Interviewer: A phenylalanine on a strand sits at the middle of this site, on a methyltransferase from Campylobacter. The binder is a 64-residue minibinder.

The target sequence is MKSNLTTVISSGKFRGKKLFLPSLNTTRSTKSIVKESFFNTVRQDIVSKVFIEVFGGSALMAAEALSNYAAKAYAIELDKDSYKFTKKNIDNLSDQNIFAFNADTFKITPQIVNENENIVLYIDPPFDIRDGFGGIYERVWDMIHTLDKSKIFLIVLEHISTYNSPDNRAGFFKFKSRKFGKTTLSYYKQH

The starting binder is MTREEKIQVAAKAAKTIAKVLKTDDSKELIDQAQDDIPILRGLPKEDLLEGVRLAKEEIEREKQ

Co-folded model of the target and the binder:
């Protein structure tokens, strides 16, 4: 594992614990700003929710959510090398309510949703510009379409800013958007 | 944390994992639980298996 990128959990019961980040297509300071903005938006809402970090990489968002008293957190990472960061970071928490799966994200996410309620779903798909916007983002929305909407409190999509995320899709509408240079967070709730 | 409390942690983890992964394989459940929850790594195998047994009983009870 050759990453020198680190960050810390910024608030809650694990404040100050170090997390290791894989190499990313964003800077460390950008990733920290995105995390801070997200949790400033949802900090009170996250309490007692089930947090699912799809394409989890480092489990950064799941760890912060659990630190801020989410009831349970999940991180899903398909890539075996990225999953090593997920496991290392989870080990540092020594908690009973965080689970990490090295599994097909599109298969396992609906299974997790089906077994839970009051879900905050955080989705940060790996974008490859060679595949265009009809690639990974379309697969993400196809997956969201299969979910039981009644179980979802909030969906947040982290995406490249040039992607025009839908205003309305799969029974969810965008109610907030925050741009951080080349990265944007789009916030969705059911009608 | 007492031995009995660790068995209950194992049971809760095993139940969650079994339902998410749709498996009843005890080895798979124990391996995943120890991967996610470090305090379970020091628990003797018979105690981990007791946790799995309790998880399977609870899952079966929910079907009735």
């Amino acid at each position: 594992m050759k990453s020198n990128l680190t960050t810390v959990i910024s608030s809650g019961k694990f404040r100050g614990k170090k997390l290791f980040l894989p190499s990313l297509n964003t800077t460390r300071s950008t990733k920290s700003i995105v995390k801070e903005s997200f949790f400033n938006t949802v900090r009170q809402d996250i309490v007692s929710k089930v947090f699912i970090e799809v394409f989890g990489g480092s489990a950064l968002m799941a760890a912060e959510a659990l630190s801020n008293y989410a009831a349970k957190a999940y991180a899903i990472e398909l890539d075996k090398d990225s999953y090593k960061f997920t496991k290392k970071n989870i080990d540092n928490l020594s908690d009973q309510n965080i689970f990490a799966f090295n599994a097909d994200t599109f298969k396992i996410t609906p299974q997790i949703v089906n077994e839970n309620e009051n879900i905050v779903l955080y989705i940060d798909p790996p974008f490859d510009i060679r595949d265009g916007f009809g690639g990974i983002y379309e697969r993400v929305w196809d997956m969201i379409h299969t979910l039981d909407k009644s179980k979802i409190f909030l969906i947040v999509l982290e995406h490249i800013s040039t992607y025009n995320s839908p205003d309305n899709r799969a029974g969810f509408f965008k109610f907030k958007s925050r741009k951080f240079g080349k990265t944007t967070l789009s916030y969705y709730k059911q009608h | 944390m007492t031995r009995e409390e660790k068995i209950q942690v194992a049971a809760k983890a095993a139940k969650t994992i079994a339902k998410v992964l749709k498996t009843d394989d005890s080895k798979e459940l124990i391996d995943q639980a120890q991967d996610d929850i470090p305090i379970l790594r020091g628990l003797p195998k018979e105690d981990l298996l007791e946790g799995v047994r309790l998880a399977k009983e609870e899952i079966e009870r929910e079907k009735q």

How do they meet?

Designer: All the structures and binding effects here come from computation, not measurement. That phenylalanine is the target's Phe99, which lies with Tyr74 and Phe101 under the binder's first helix. Around them are the target's Gln96, in a loop, and Lys87, Asp91, Gln111 and Glu115, in helices. Each trial mutates the binder and is compared with the parent sequence, the best design so far.

Interviewer: The binder's Asp36, in its second helix, rests against Phe99 and hydrogen-bonds to the backbone of the target's Ala100. Would Asp36Asn give a stronger or weaker predicted binder?

Designer: Much stronger, so it joins the parent sequence. Asn36 keeps both interactions. Elsewhere the binder's Ala13 reaches Phe99, while its Gln32 lets go of Ala100 and Phe101, and its Val20 leaves Ile108. A neutral amide probably costs less to bury beside an aromatic ring than a carboxylate, and it can donate hydrogen bonds as well as accept them.

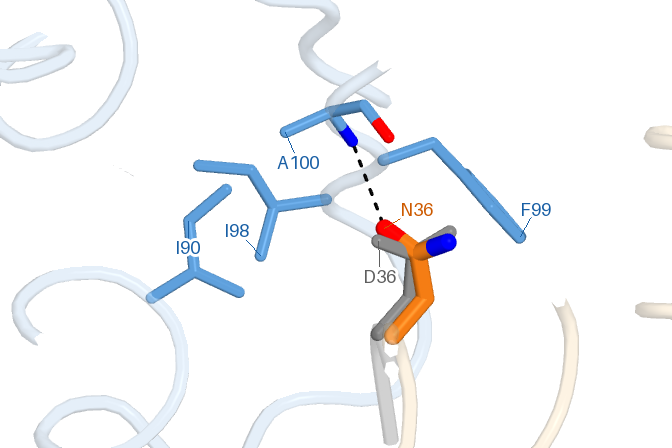
Asp36Asn near the target's Phe99 and Ala100, with the old side chain gray, the new one orange and target residues blue. Throughout, dashed lines are the polar contacts of just the one model drawn; the text goes by what most predictions agree on, which may be fewer bonds.

Interviewer: The binder's Lys12 has no steady partner, Lys19 forms a salt bridge with Glu115, and Lys22 leans on Gln111. Tell me if Lys12Arg, Lys19Phe and Lys22Asn together compromise predicted binding.

Designer: Yes, severely. Phe19 still touches Glu115 but cannot pair with its charge, Asn22 only grazes Gln111, and Arg12 just brushes Gln96. The lost salt bridge is a plausible cause, though this trial cannot separate the mutations.

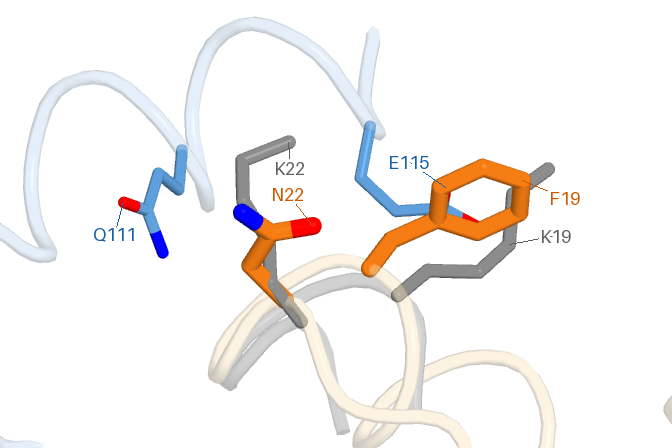
Lys19Phe and Lys22Asn with the target's Glu115 and Gln111.

Interviewer: In the binder's first helix, Thr16 lies against Tyr74 and Phe99, and Leu21 against Phe101. Is a variant with Thr16Trp and Leu21Ala expected to keep, gain or lose binding?

Designer: It is expected to lose a great deal, and no reliable bound arrangement emerges. Tryptophan may crowd the target's rings, alanine may leave Phe101 uncovered, or both.

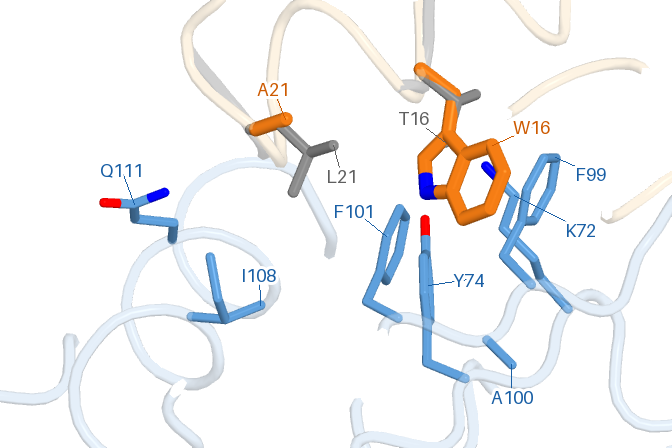
Thr16Trp and Leu21Ala laid onto the parent's pose, near the target's Tyr74, Phe99 and Phe101.

Interviewer: Now pair Leu21Ala, at that Phe101 contact, with Ile37His. The binder's Ile37 sits in a loop touching Gln96 and Phe99. Helps, hurts or neutral in the prediction?

Designer: Hurts, badly. His37 keeps the same neighbors, but Ala21 no longer reaches Phe101, and the binder's Ala13 and Ile17 come off Phe99. The hydrophobic center seems to loosen, and either mutation could be responsible.

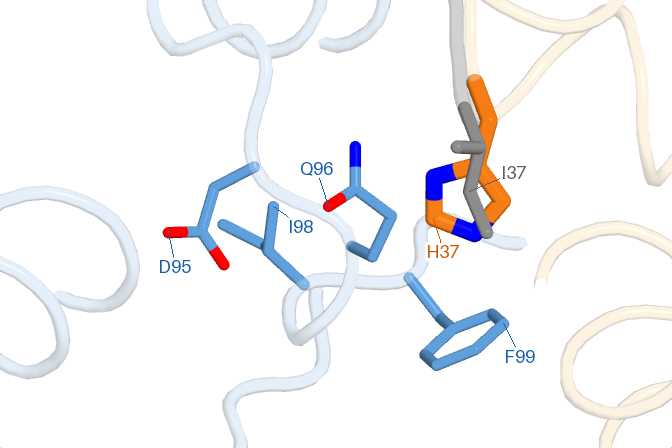
Ile37His beside the target's Gln96 and Phe99.

Interviewer: The binder's Val20 touches Phe101 and Ile112, with a backbone hydrogen bond to Gln111. Does Val20Ile weaken or strengthen modelled binding?

Designer: Neither; it is about steady, and the parent sequence stays. Ile20 keeps those interactions and extends to Tyr74, Ile108 and Glu115, while the binder's Thr16 loses Tyr74. There seems to be room for the extra carbon, but wider contact need not bring a gain.

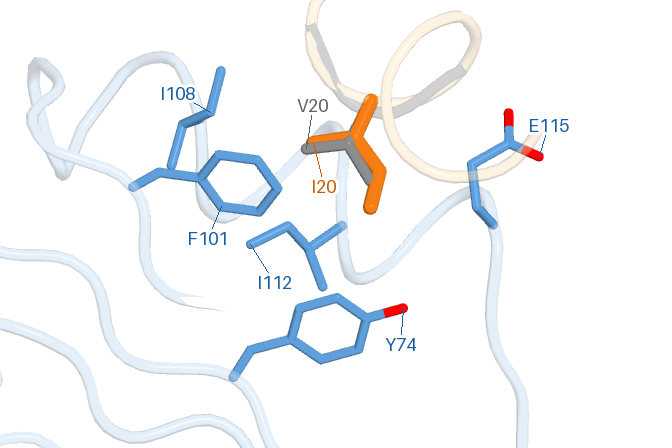
Val20Ile among the target's Tyr74, Phe101, Ile108, Ile112 and Glu115.

Interviewer: Take Lys22Asn alone, in the loop after the binder's first helix, where lysine lies along Gln111. Would you call the predicted binder stronger or weaker?

Designer: Weaker. Asn22 hardly meets Gln111, probably because it is too short. This may explain part of the larger loss when it came with Lys12Arg and Lys19Phe.

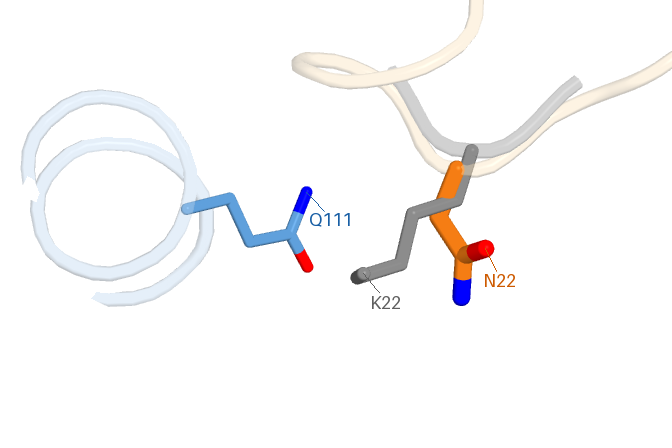
Lys22Asn next to the target's Gln111.

Interviewer: The binder's Ile17 sits against Phe99. Does Ile17Ala compromise binding in the model?

Designer: Yes, it does. Ala17 has no steady contact, and Ala13 loses Phe99 too. The binder's Lys12 gains a hydrogen bond to Asn97, and Gln32 returns to Ala100 and Phe101, but these apparently cannot make up for thinner hydrophobic cover on Phe99.

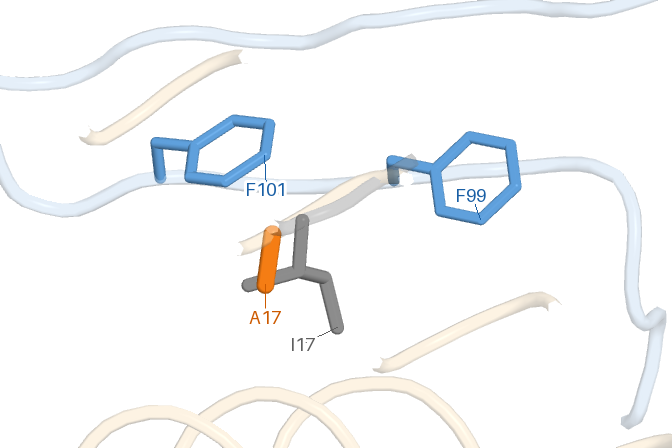
Ile17Ala with the target's Phe99 and Phe101.

Interviewer: The binder's Met1 brushes Gln96, Val9 rests on it, and Asn36 holds Phe99 and the Ala100 backbone. Should Met1Tyr, Val9Gln and Asn36Ile together keep, gain or lose predicted binding?

Designer: A large loss is likely, with no dependable placement of the binder. Isoleucine's side chain cannot hydrogen-bond to the strand, which makes it a suspect, but the other mutations may contribute.

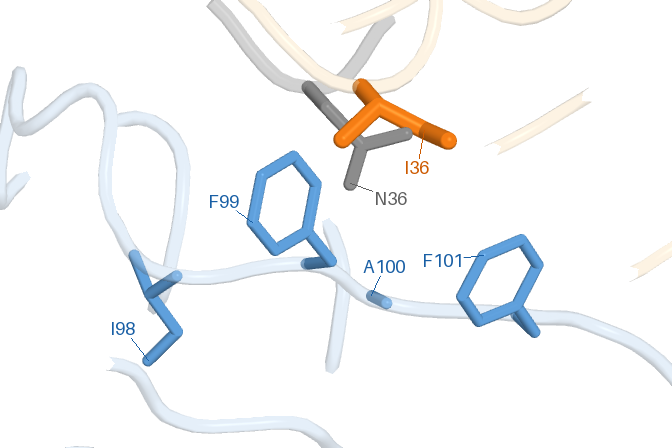
Asn36Ile near the target's Ile98, Phe99, Ala100 and Phe101.

Interviewer: Rate Lys19Val with Ile37Trp, which replace the binder's partner for Glu115 and its loop contact with Gln96 and Phe99. Is the pair predicted to help, hurt or be neutral?

Designer: It hurts greatly, and the complex is too uncertain to read contacts from. Valine cannot form the salt bridge, and tryptophan may be too large for the space beside Phe99.

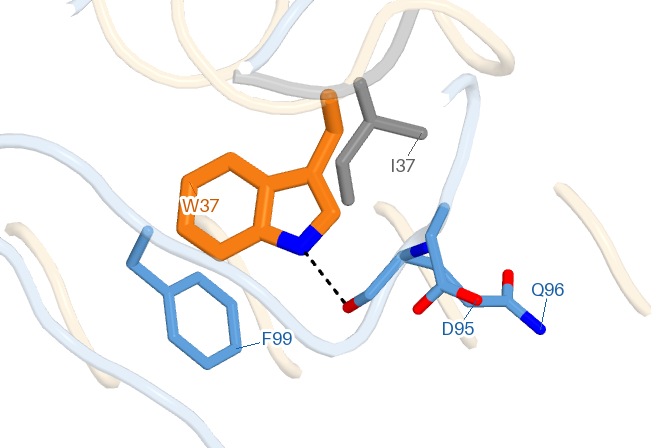
Ile37Trp beside the target's Asp95, Gln96 and Phe99.

Interviewer: Arg41, in the binder's third helix, forms a salt bridge with Asp91. Does Arg41Ile weaken or strengthen computed binding?

Designer: It weakens it sharply. Ile41 finds no lasting partner. Since this is the only mutation, the result suggests that the charge pair is an important anchor, which a shorter, nonpolar side chain cannot supply.

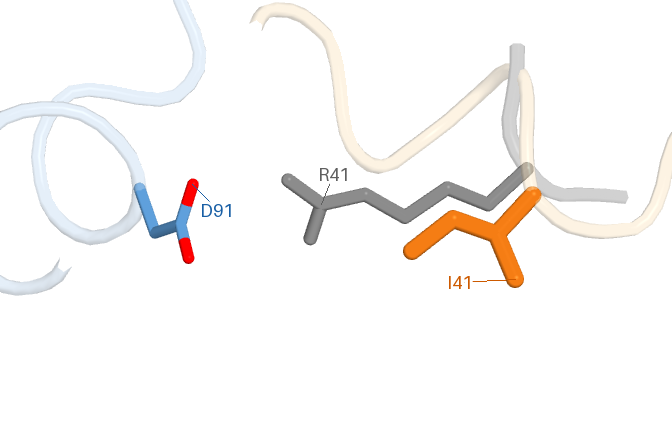
Arg41Ile opposite the target's Asp91.

Interviewer: Return to the binder's Ile17, against Phe99. With Ile17Trp, is the modelled binder stronger or weaker?

Designer: Far weaker, with no trustworthy pose. Alanine also lost ground here, so the position seems to need a medium-sized side chain, enough to cover the ring without pushing the helix away.

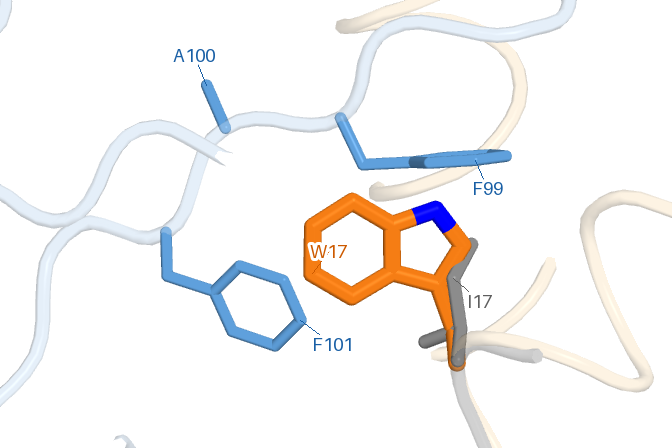
Ile17Trp near the target's Phe99, Ala100 and Phe101.

Interviewer: Tell me whether Lys22Leu with Asn36Ala compromises predicted binding. On the binder, the lysine touches Gln111, and the asparagine touches Phe99 and bonds to Ala100.

Designer: Yes, heavily, and the binder has no convincing position. Alanine offers no side-chain hydrogen bond, and leucine lacks the length and charge of lysine. Their separate effects are unknown.

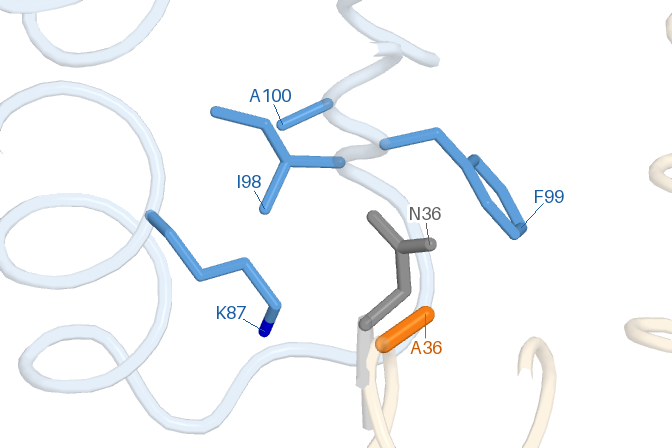
Asn36Ala with the target's Lys87, Phe99 and Ala100.

Interviewer: Consider Thr16Met, Asp35Tyr and Asn36Leu. The binder's Thr16 meets Tyr74 and Phe99, Asp35 forms a salt bridge with Lys87, and Asn36 meets Phe99 and Ala100. Is binding expected to hold, rise or fall?

Designer: It is expected to fall a long way, without a credible pose. Every variant with a nonpolar residue at position 36 has fared badly, which fits a need for hydrogen bonding there, although each carried other mutations.

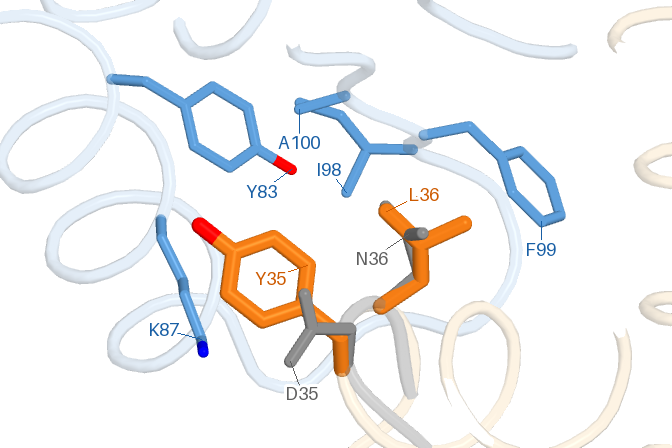
Asn36Leu and Asp35Tyr laid onto the parent's pose, near the target's Tyr83, Lys87, Phe99 and Ala100.

Interviewer: How does the prediction rate Lys12Arg with Thr16Ile? The binder's Lys12 has no steady contact, and Thr16 lies on Tyr74 and Phe99.

Designer: It helps, and both mutations enter the parent sequence. Arg12 hydrogen-bonds to Asn97 and the backbone of Gln96. Ile16 keeps both aromatic neighbors, though the binder's Ile17 slips off Phe99. Arginine's branched tip may suit the polar loop, and isoleucine may suit the rings better than a hydroxyl does, but neither gets sole credit. Arg12 only brushed that loop in the earlier variant, so its effect may depend on its surroundings.

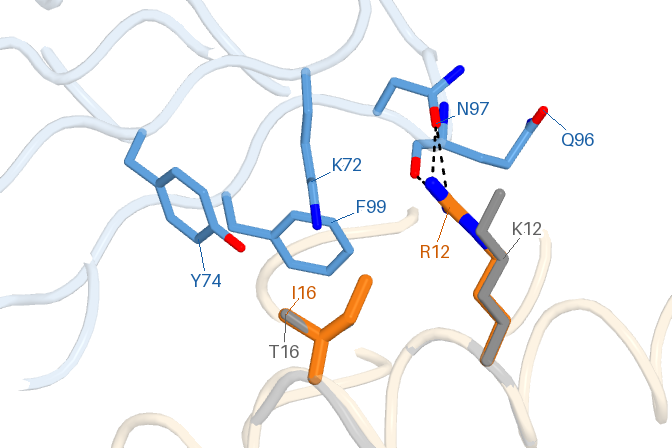
Thr16Ile and Lys12Arg with the target's Tyr74, Gln96, Asn97 and Phe99.

Interviewer: The binder's Val20 meets Phe101, Ile112 and Gln111, and Lys22 also meets Gln111. Asp35 pairs with Lys87 and, in this parent, hydrogen-bonds to Tyr83. Do Val20Ile, Lys22Arg and Asp35Thr together weaken or strengthen predicted binding?

Designer: They strengthen it, and all are carried forward. Ile20 adds Tyr74 and Glu115, Arg22 stays on Gln111, and the binder's Ile17 shifts from Phe101 back to Phe99. Thr35 still touches Lys87 but gives up the salt bridge and hydrogen bond, so these seem dispensable here. Val20Ile alone was neutral in an earlier parent, and the contacts don't settle what brings the gain.

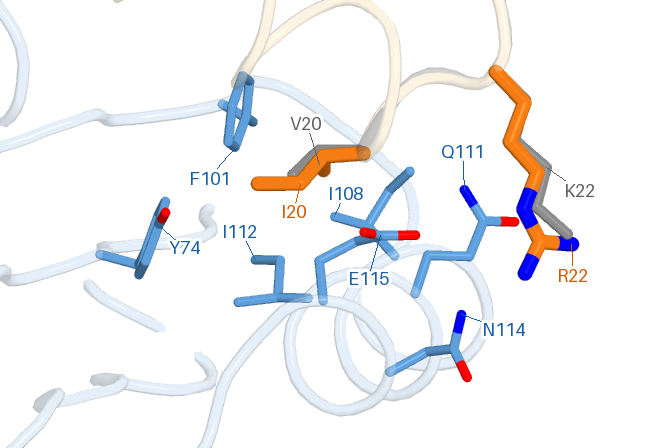
Val20Ile and Lys22Arg near the target's Tyr74, Phe101, Gln111, Ile112 and Glu115.

Interviewer: The binder's Ile20 now spans Tyr74, Phe101, Ile112 and Glu115, with Arg22 along Gln111. Would Ile20Val plus Arg22Asn make a stronger or weaker binder in the model?

Designer: Weaker. Val20 loses Tyr74 and Glu115, Asn22 scarcely reaches Gln111, and Ile17 leaves Phe99. Asparagine at position 22 was unfavorable by itself before, so it is the likelier cause, though valine may add to it.

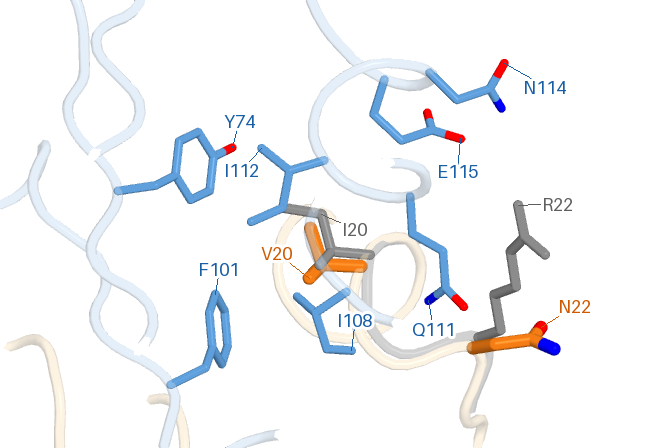
Ile20Val and Arg22Asn with the target's Tyr74, Phe101, Gln111, Ile112 and Glu115.

Interviewer: The binder's Arg12 hydrogen-bonds to Asn97 and the Gln96 backbone. Does Arg12Thr compromise predicted binding?

Designer: Yes, so the parent sequence stays. Thr12 makes no steady contact, presumably because it cannot reach the loop. That supports a contribution from arginine, without showing how much it adds over lysine.

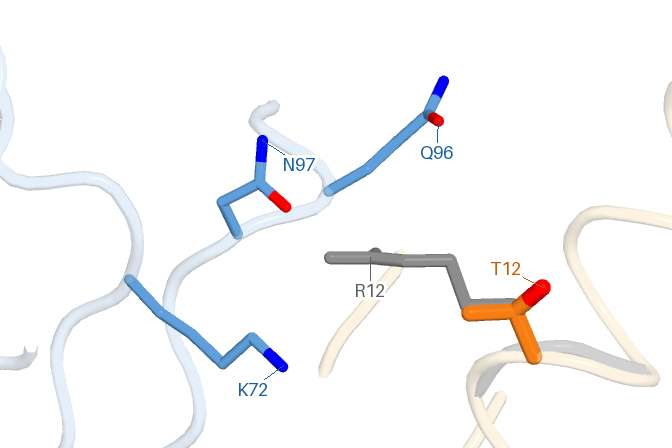
Arg12Thr near the target's Lys72, Gln96 and Asn97.

Interviewer: Which design comes out best overall?

Designer: The one carrying Lys12Arg, Thr16Ile, Val20Ile, Lys22Arg, Asp35Thr and Asp36Asn. It is predicted to bind far better than the start, with a confidently modelled interface.

Its sequence is MTREEKIQVAARAAKIIAKILRTDDSKELIDQAQTNIPILRGLPKEDLLEGVRLAKEEIEREKQ

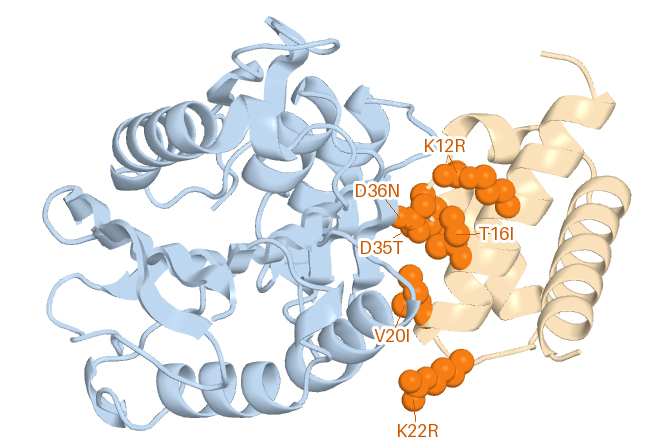
The whole final complex, with the target pale blue, the binder pale orange and the side chains that differ from the start as orange spheres.

Interviewer: What does this target want from a binder?

Designer: The predictions favor medium-sized aliphatic side chains over the target's Tyr74, Phe99 and Phe101: isoleucine at binder positions 16, 17 and 37, leucine at 21, and isoleucine or valine at 20. The clearest single gain is a neutral asparagine at 36, hydrogen-bonded to the Ala100 backbone.

Around that center, they favor long, positively charged side chains: Arg41 for the target's Asp91, Arg12 for Gln96 and Asn97, lysine or arginine at 22 for Gln111, and probably Lys19 for Glu115. Position 35 can do without its charge.

They disfavor alanine or tryptophan at 17, asparagine at 22, threonine at 12 and isoleucine at 41. On the less certain evidence of combined mutations, they also argue against tryptophan at 16 or 37, alanine at 21, and nonpolar residues at 19 or 36.